Side-chain edits in a minibinder against the phosphocarrier protein HPr

The target is the phosphocarrier protein HPr from the Terrabacteria group.

Target sequence: MEKEFIIANEKGLHARPATLLVSIASKFDCNITVTYDGVTVDLKSIMNVLSLGLKRGSLITIRTDGVDEVAALKKISENIVNFNLR

Starting binder sequence: SNDIREFLEYLRESGILSDRTIERIERFFDEYLEEEEEEEEEEEAQRVLTAFLIIRDALQKERKDHPEEVKEALEAFKERFGPYLEEYGF

Predicted structure:
């Protein structure tokens, strides 16, 4: 499954929200990736996620593939939406 | 915060991670852990979780060839910092 998001928070996806997002992704068995500007990394890798440098306005695509792909995308989407409202 | 960096010395002495990898972890700690702590317990738990995820990333590359050593290193982190990680299910 996949879904696009725009990072809306003024500080971008900095260490605190990135930590929470990666920790949520880590609970699921499926493969989870994030794509930004043609670069795709494992959403379970905090070092790679932080290295993307996601700022306000960054367009990302989240992809989930596996047994729990639906639940994973739902939970990740809720986290990103909540982060964007702050 | 000194406790987290002391854990890096344990990893360095174990030999499971190269000096270059340890230095990369230290750079991530310097950039992403060091200055945002103004609030107390919740901030510390998130800092510990961030450090755990960074160390886990670095150890993943060694899991194929050294699965038991990686498991032991992650368990040692959890034993030392377990109260901070339980809220997050680790």
């Amino acid at each position: 499954m996949e879904k696009e998001f725009i990072i809306a928070n003024e500080k971008g996806l900095h260490a605190r929200p990135a930590t929470l997002l990666v920790s949520i992704a880590s609970k699921f068995d499926c493969n989870i990736t994030v794509t930004y500007d043609g670069v795709t990394v494992d959403l379970k890798s905090i070092m790679n996620v932080l290295s993307l440098g996601l700022k306000r306005g960054s367009l990302i695509t989240i992809r989930t593939d596996g047994v729990d792909e639906v639940a994973a995308l739902k939970k990740i989407s809720e986290n990103i939406v909540n982060f964007n409202l702050r | 915060s000194n406790d987290i960096r002391e854990f890096l010395e344990y990893l360095r002495e174990s030999g499971i991670l190269s000096d270059r990898t340890i230095e990369r972890i230290e750079r991530f700690f310097d950039e992403y852990l060091e200055e945002e702590e103004e609030e107390e317990e919740e901030e510390e738990a998130q800092r510990v979780l961030t450090a755990f995820l960074i160390i886990r990333d670095a150890l993943q590359k060694e899991r194929k060839d050294h699965p038991e050593e990686v498991k032991e290193a992650l368990e040692a982190f959890k034993e030392r910092f377990g109260p901070y990680l339980e809220e997050y299910g680790f």

All structures and outcomes here are computed predictions, not measurements.

Changing binder tyrosine 32 to leucine and arginine 56 to histidine yields a mutant predicted to grip the target far less firmly than the starting design. Originally, Tyr32 in helix 2 rests against target Ala15 and Leu50, while Arg56 in helix 3 hydrogen-bonds to target Ser26 and the Lys44 backbone. The shorter replacements may not reach these partners, but the mutant cannot be placed reliably on the target.

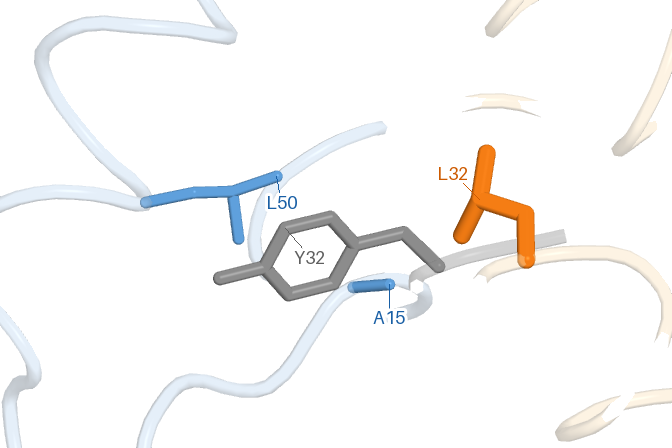
Tyrosine 32 to leucine beside target Ala15 and Leu50, with the old side chain gray, the new one orange and target residues blue. Each close-up shows one of several predicted models, with close polar atoms joined by dashes; the description keeps to bonds found in a majority of the models.

With phenylalanine 28 changed to methionine and glutamate 79 to arginine, affinity is expected to fall below that of the starting design. Phe28 in helix 2 covers target Met47 and Leu50, whereas methionine reaches only Met47, and binder Ile54 loses its own contact with that residue. Position 79 in helix 4 stays off the interface. Poorer hydrophobic packing may outweigh two gains, a contact from binder Glu35 to target His14 and a salt bridge from binder Glu36 to target Arg16.

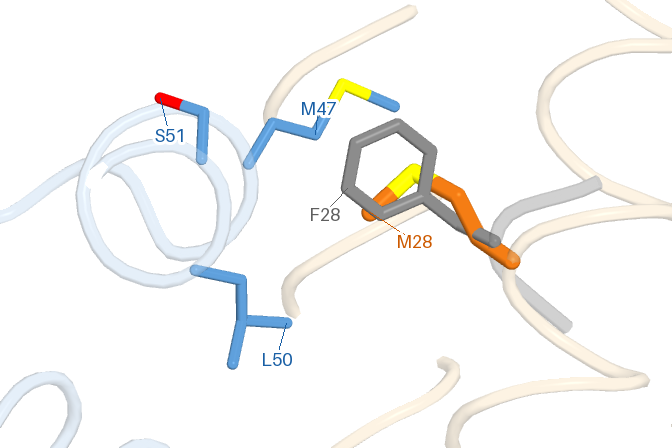
Phenylalanine 28 to methionine beside target Met47, Leu50 and Ser51.

Changing glutamine 46 to isoleucine and aspartate 57 to glutamate, both in helix 3, gives a predicted improvement on the starting design. Binder Ile46 gives up glutamine's hydrogen bond to target Arg16, but still lies against that residue and also reaches target Thr19 and Leu20. Glu57 keeps aspartate's hydrogen bonds to target Ser45 and the backbone of target Ile46 and Met47, although binder Arg56 loses its bond to target Lys44. The wider nonpolar contact is a plausible source of the gain. Both edits are carried forward.

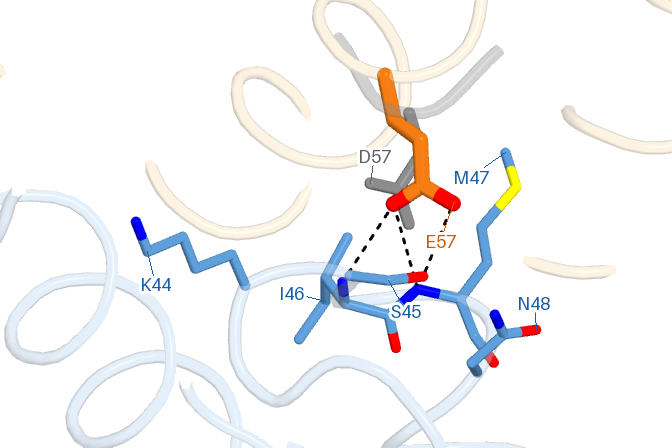
Aspartate 57 to glutamate beside target Ser45, Ile46 and Met47.

Changing tyrosine 32 to histidine and glutamate 38 to asparagine is predicted to roughly preserve the affinity of the best design so far. His32 retains the contact with target Leu50 but not Ala15, and loop position 38 has no lasting target contact with either side chain. A smaller ring appears adequate at position 32, but neither edit is kept.

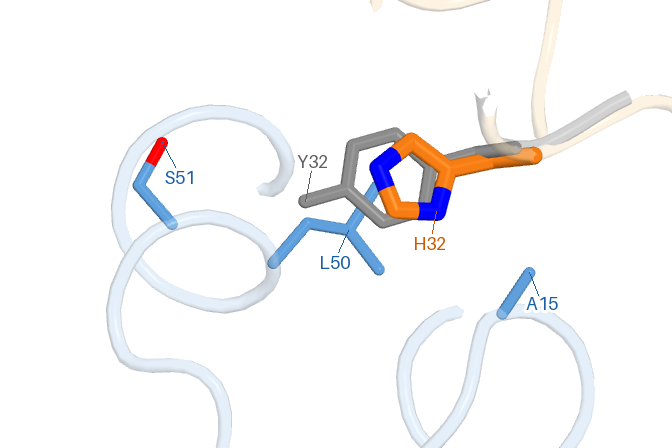
Tyrosine 32 to histidine beside target Ala15, Leu50 and Ser51.

Changing aspartate 3 to glutamate, isoleucine 54 to leucine and glutamate 87 to proline yields a binder modelled to hold the target far less firmly than the best design so far. In helix 3, Leu54 touches target Ile46 and Met47 as isoleucine does. Binder Leu49 gains contact with target Ser23, but binder Glu57 loses its hydrogen bond to the target Met47 backbone. Positions 3 and 87 lie outside the interface. Leucine's different branching may disturb the fit, and proline may distort helix 4.

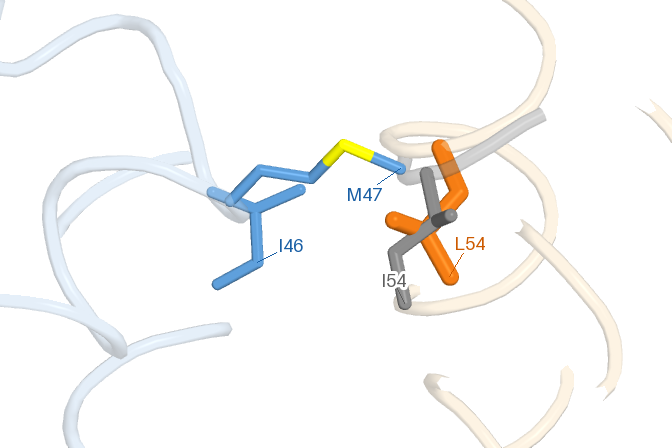
Isoleucine 54 to leucine beside target Ile46 and Met47.

With only isoleucine 54 to leucine and glutamate 87 to proline, affinity is expected to decrease relative to the best design so far. Leu54 again keeps both target partners, and binder Leu33, Glu42 and Leu49 gain contacts with target Ala15, Arg16 and Ser23, respectively, so added contacts need not mean a better design. The loss is milder without the helix 1 edit at position 3, perhaps because binder Glu57 keeps its backbone bonds.

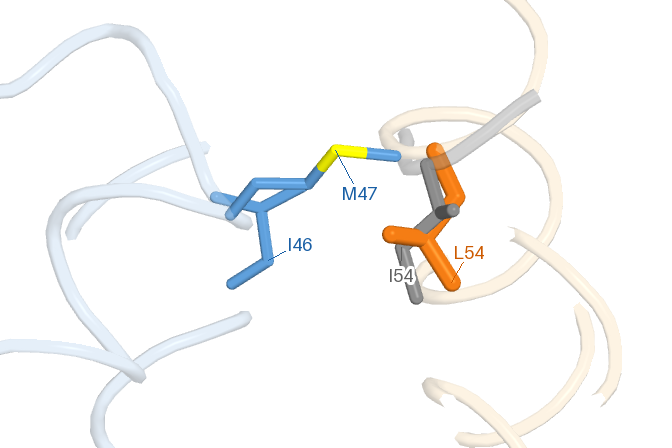
Isoleucine 54 to leucine, with target Ile46 and Met47 drawn.

Changing phenylalanine 28 to leucine and tyrosine 88 to phenylalanine is a predicted regression from the best design so far. Leu28 touches target Met47 but no longer Leu50. Phe88 in helix 4 behaves like tyrosine, resting on target Leu20 and bonding through its backbone to target Lys27. The parallel with methionine suggests that position 28 needs a broad ring to span its two hydrophobic partners.

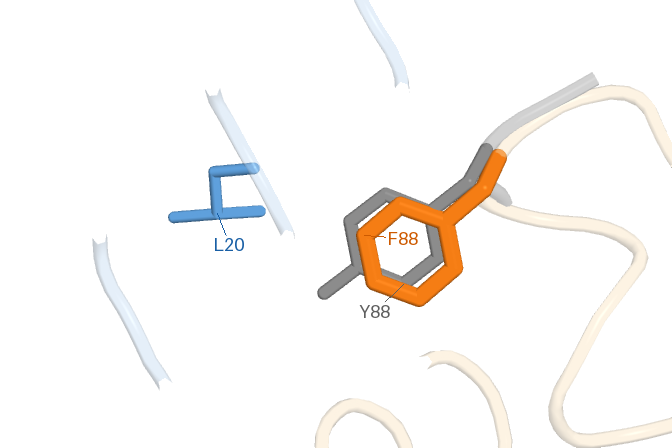
Tyrosine 88 to phenylalanine beside target Leu20.

Changing tyrosine 32 to phenylalanine and binder isoleucine 46 back to glutamine is predicted to reduce affinity compared with the best design so far. Phe32 still meets target Ala15 and Leu50. Gln46 keeps target Arg16 and Leu20 but loses Thr19, and binder Arg56 loses its hydrogen bond to target Ser26. The result fits a preference for a nonpolar side chain at position 46, although the missing tyrosine hydroxyl could also matter.

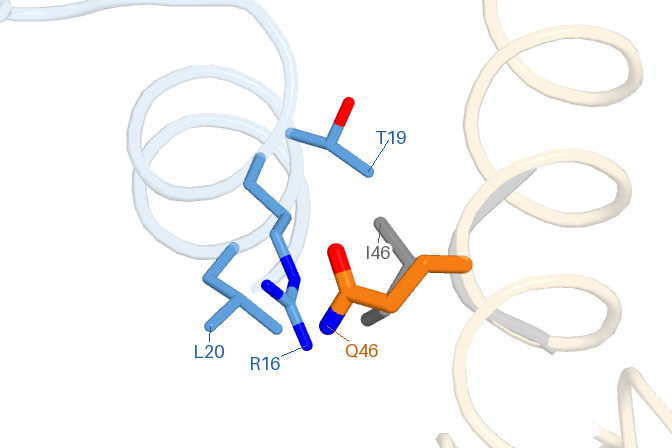
Binder isoleucine 46 to glutamine beside target Arg16, Thr19 and Leu20.

Changing binder isoleucine 46 to alanine, leucine 53 to valine and isoleucine 54 to glutamate yields a mutant with a far weaker predicted grip than the best design so far. Beforehand, binder Ile46 covers target Arg16, Thr19 and Leu20, binder Leu53 meets target Val22 and Ile46, and binder Ile54 meets target Ile46 and Met47. Afterwards, no dependable bound arrangement emerges. Shrinking two side chains and charging a third probably dismantles the hydrophobic face of helix 3.

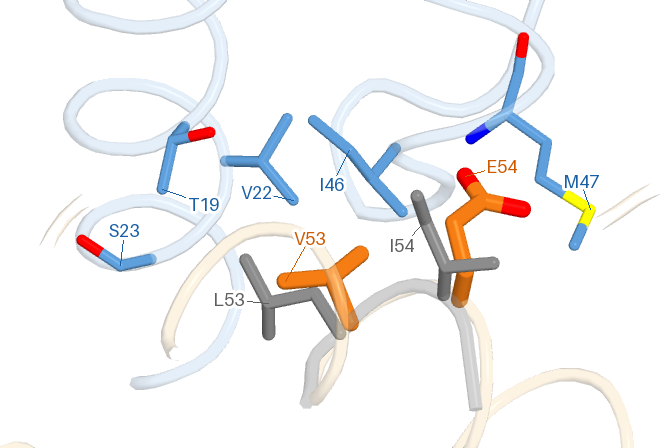
Leucine 53 to valine and isoleucine 54 to glutamate, overlaid on the earlier design's pose, beside target Val22, Ile46 and Met47.

If leucine 49 is changed to histidine and phenylalanine 90 to glutamate, affinity is expected to drop far below that of the best design so far. His49 in helix 3 still touches target Thr19, but Glu90 at the binder's tail leaves target Ser23. Binder Ile46 also loses target Thr19, and the hydrogen bonds from binder Arg56 and Tyr88 to target Ser26 and Lys27 disappear. Replacing these hydrophobic side chains with polar ones seems to loosen neighboring contacts too.

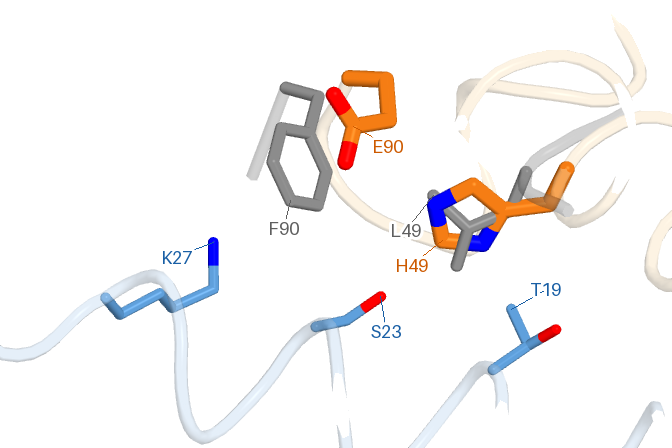
Leucine 49 to histidine and phenylalanine 90 to glutamate beside target Thr19, Ser23 and Lys27.

Changing phenylalanine 28 to proline and phenylalanine 90 to methionine is a large computed step back from the best design so far. Pro28 keeps target Met47 but loses Leu50, while Met90 maintains contact with target Ser23. Binder Arg56 and Glu57 lose hydrogen bonds to target Ser26 and the Met47 backbone, respectively. Proline cannot donate a helical hydrogen bond, so it may deform helix 2 as well as removing the aromatic surface.

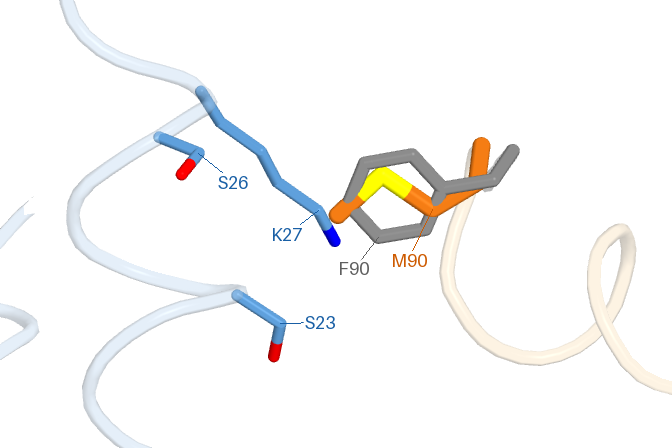
Phenylalanine 90 to methionine beside target Ser23, Ser26 and Lys27.

Changing tyrosine 32 to histidine, glutamate 34 to aspartate and alanine 45 to aspartate is predicted to lower affinity relative to the best design so far. His32 again keeps target Leu50 without Ala15, and neither loop position 34 nor helix 3 position 45 steadily touches the target. Because histidine is tolerated in an earlier mutant, the aspartates are the likelier cause, possibly through Asp45 destabilizing its helix.

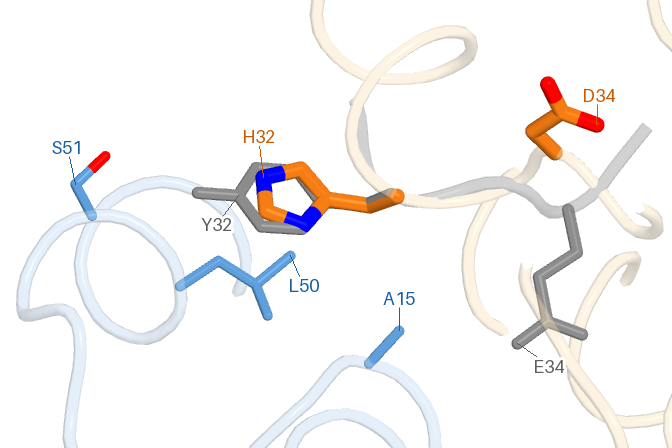
Tyrosine 32 to histidine and glutamate 34 to aspartate, with target Ala15, Leu50 and Ser51.

Changing tyrosine 32 to histidine and glutamate 57 back to aspartate yields a binder predicted to grip more firmly than the best design so far. His32 keeps target Leu50 but not Ala15, and Asp57 makes all of glutamate's contacts with target Ser45, Ile46 and Met47. Binder Arg56 regains its hydrogen bond to the target Lys44 backbone, suggesting that the shorter acid seats helix 3 better. Both edits are carried forward alongside binder Ile46.

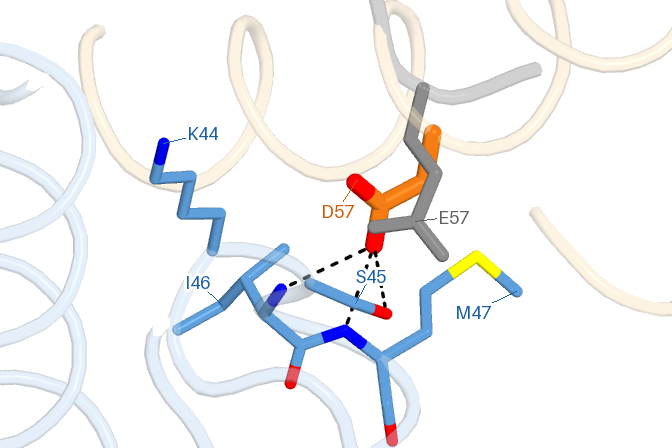
Glutamate 57 to aspartate beside target Lys44, Ser45, Ile46 and Met47.

With alanine 45 changed to serine and alanine 73 to glycine, affinity is expected to decline from that of the best design so far. Neither position engages the target before or after, so contacts do not explain the result. Both replacements favor helices less than alanine does and may destabilize helices 3 and 4.

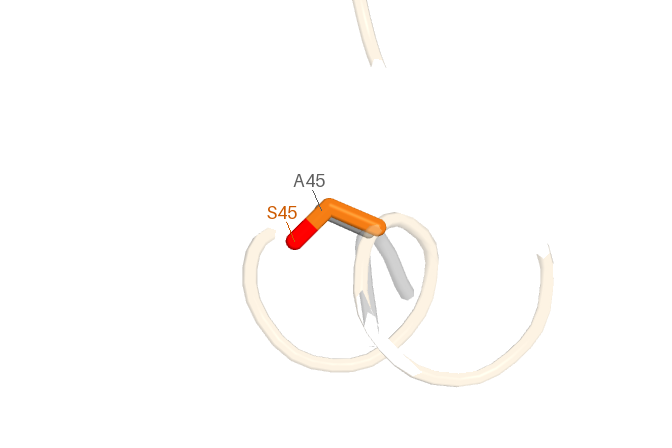
Alanine 45 to serine, with no target residue close enough to draw.

Changing isoleucine 25 to valine, glutamate 40 to serine and glutamate 44 to phenylalanine is a predicted improvement on the best design so far. These positions sit in helix 2, a loop and helix 3, respectively, and none has a persistent target contact in either form. Any effect is presumably indirect and cannot be assigned to one edit. All three are carried forward.

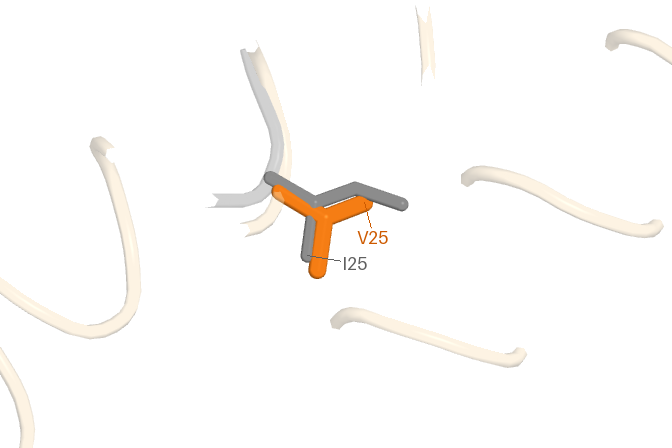
Isoleucine 25 to valine, with no target residue near enough to show.

Changing arginine 20 to serine and phenylalanine 90 to tyrosine is predicted to leave affinity about level with the best design so far. In that design, Phe90 lies against target Ser23, Ser26 and Lys27. Tyr90 packs only against target Lys27 but hydrogen-bonds to Ser23, which may compensate. Binder His32 loses a contact with target Ala15 that it makes in the best design so far, and position 20 in helix 2 stays off the interface. Neither edit is kept.

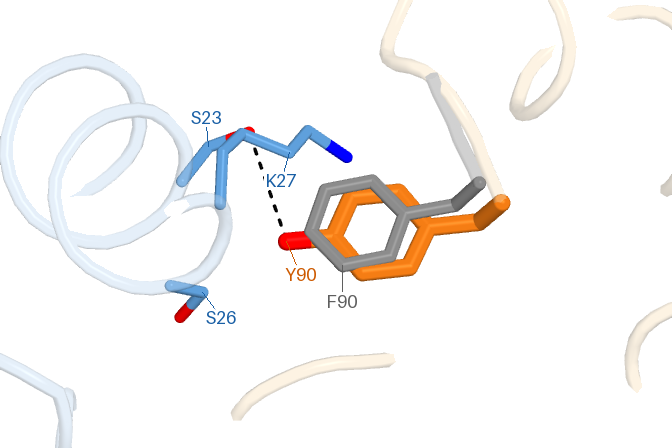
Phenylalanine 90 to tyrosine beside target Ser23, Ser26 and Lys27.

Changing isoleucine 54 to leucine and phenylalanine 90 to tyrosine yields a binder expected to hold far less firmly than the best design so far. Leu54 still meets target Ile46 and Met47, but binder Asp57 stops packing against target Met47 and binder His32 loses target Ala15. Tyr90 touches only target Lys27. Since tyrosine is tolerated in the preceding mutant, leucine's shape is the more likely problem.

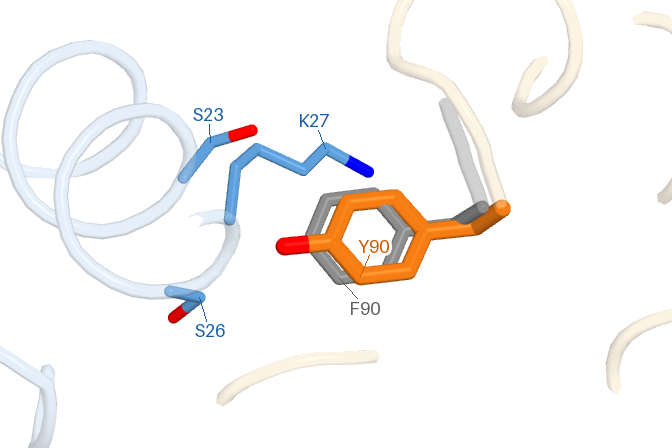
Phenylalanine 90 to tyrosine, with target Ser23, Ser26 and Lys27 drawn.

When phenylalanine 29 to methionine accompanies isoleucine 54 to leucine and phenylalanine 90 to tyrosine, predicted affinity decreases relative to the best design so far. Leu54 keeps its partners, and Tyr90 again meets only target Lys27. Binder Arg24, His32 and Ile46 lose target Met47, Ala15 and Thr19, respectively. Met29 in helix 2 softens the previous mutant's loss without steadily touching the target, which the contacts do not explain.

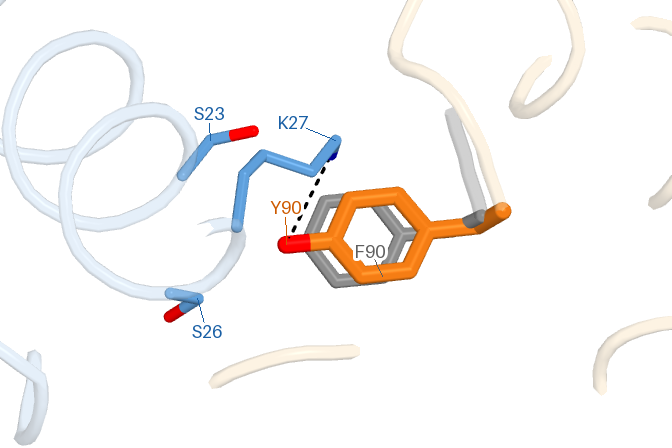
Phenylalanine 90 to tyrosine near target Ser23, Ser26 and Lys27.

Changing histidine 32 to tyrosine, glutamate 87 to glutamine and phenylalanine 90 to tyrosine gives essentially no predicted change from the best design so far. Tyr32 meets target Ala15 and Leu50 as histidine does, position 87 stays off the interface, and Tyr90 keeps only target Lys27. Positions 32 and 90 appear to tolerate these ring exchanges, and none of the edits is kept.

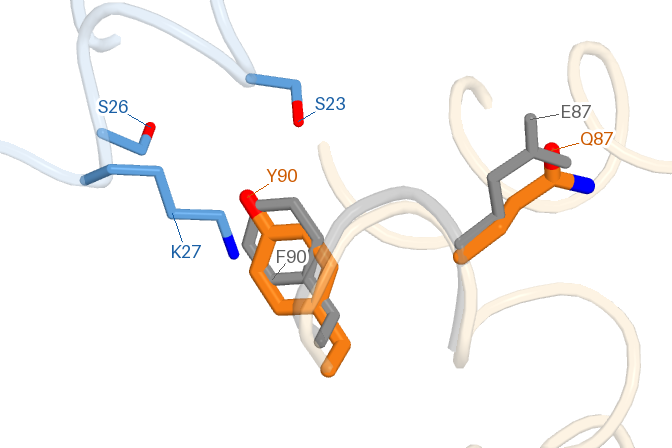
Phenylalanine 90 to tyrosine and glutamate 87 to glutamine, with target Ser23, Ser26 and Lys27.

The best design overall carries isoleucine 25 to valine, tyrosine 32 to histidine, glutamate 40 to serine, glutamate 44 to phenylalanine and glutamine 46 to isoleucine. It is predicted to bind far better than the starting design, with a confidently modelled interface.

Final binder sequence: SNDIREFLEYLRESGILSDRTIERVERFFDEHLEEEEEESEEEFAIRVLTAFLIIRDALQKERKDHPEEVKEALEAFKERFGPYLEEYGF

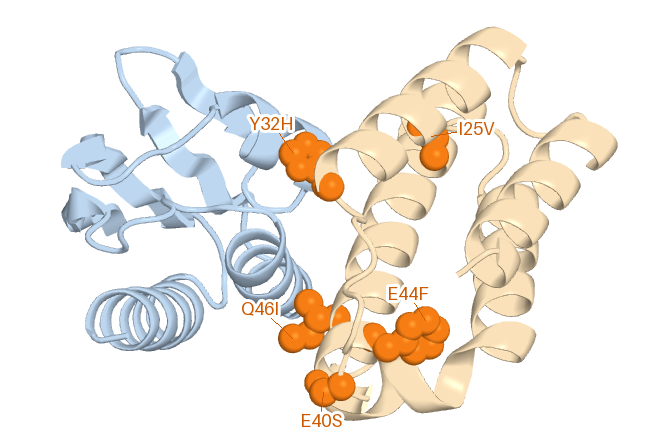
The final complex, with the target pale blue, the binder pale orange and side chains that differ from the start as orange spheres.

Against HPr, the predictions favor a hydrophobic helix 3 face bordered by polar anchors, though every preference is inferred from combined edits. Binder Ile46 suits target Arg16, Thr19 and Leu20, while binder Leu49, Leu53 and Ile54 extend the packing across target Thr19, Val22, Ile46 and Met47. Aspartate appears preferable to glutamate at position 57, where it bonds to target Ser45 and the adjoining backbone, with binder Arg56 reaching target Ser26 and Lys44. Binder Thr50 adds a hydrogen bond to target Thr19, and binder Glu42 a salt bridge to target Arg16, although neither position is varied.

Around this face, the predictions favor rings: phenylalanine at 28 to span target Met47 and Leu50, histidine or tyrosine at 32 beside target Leu50, and phenylalanine or tyrosine at 90 against target Lys27. They disfavor designs with a nonaromatic residue at these three positions, leucine at 54, or a smaller or more polar helix 3 face. They also argue against putting proline or other poor helix formers into the helices, even away from the target.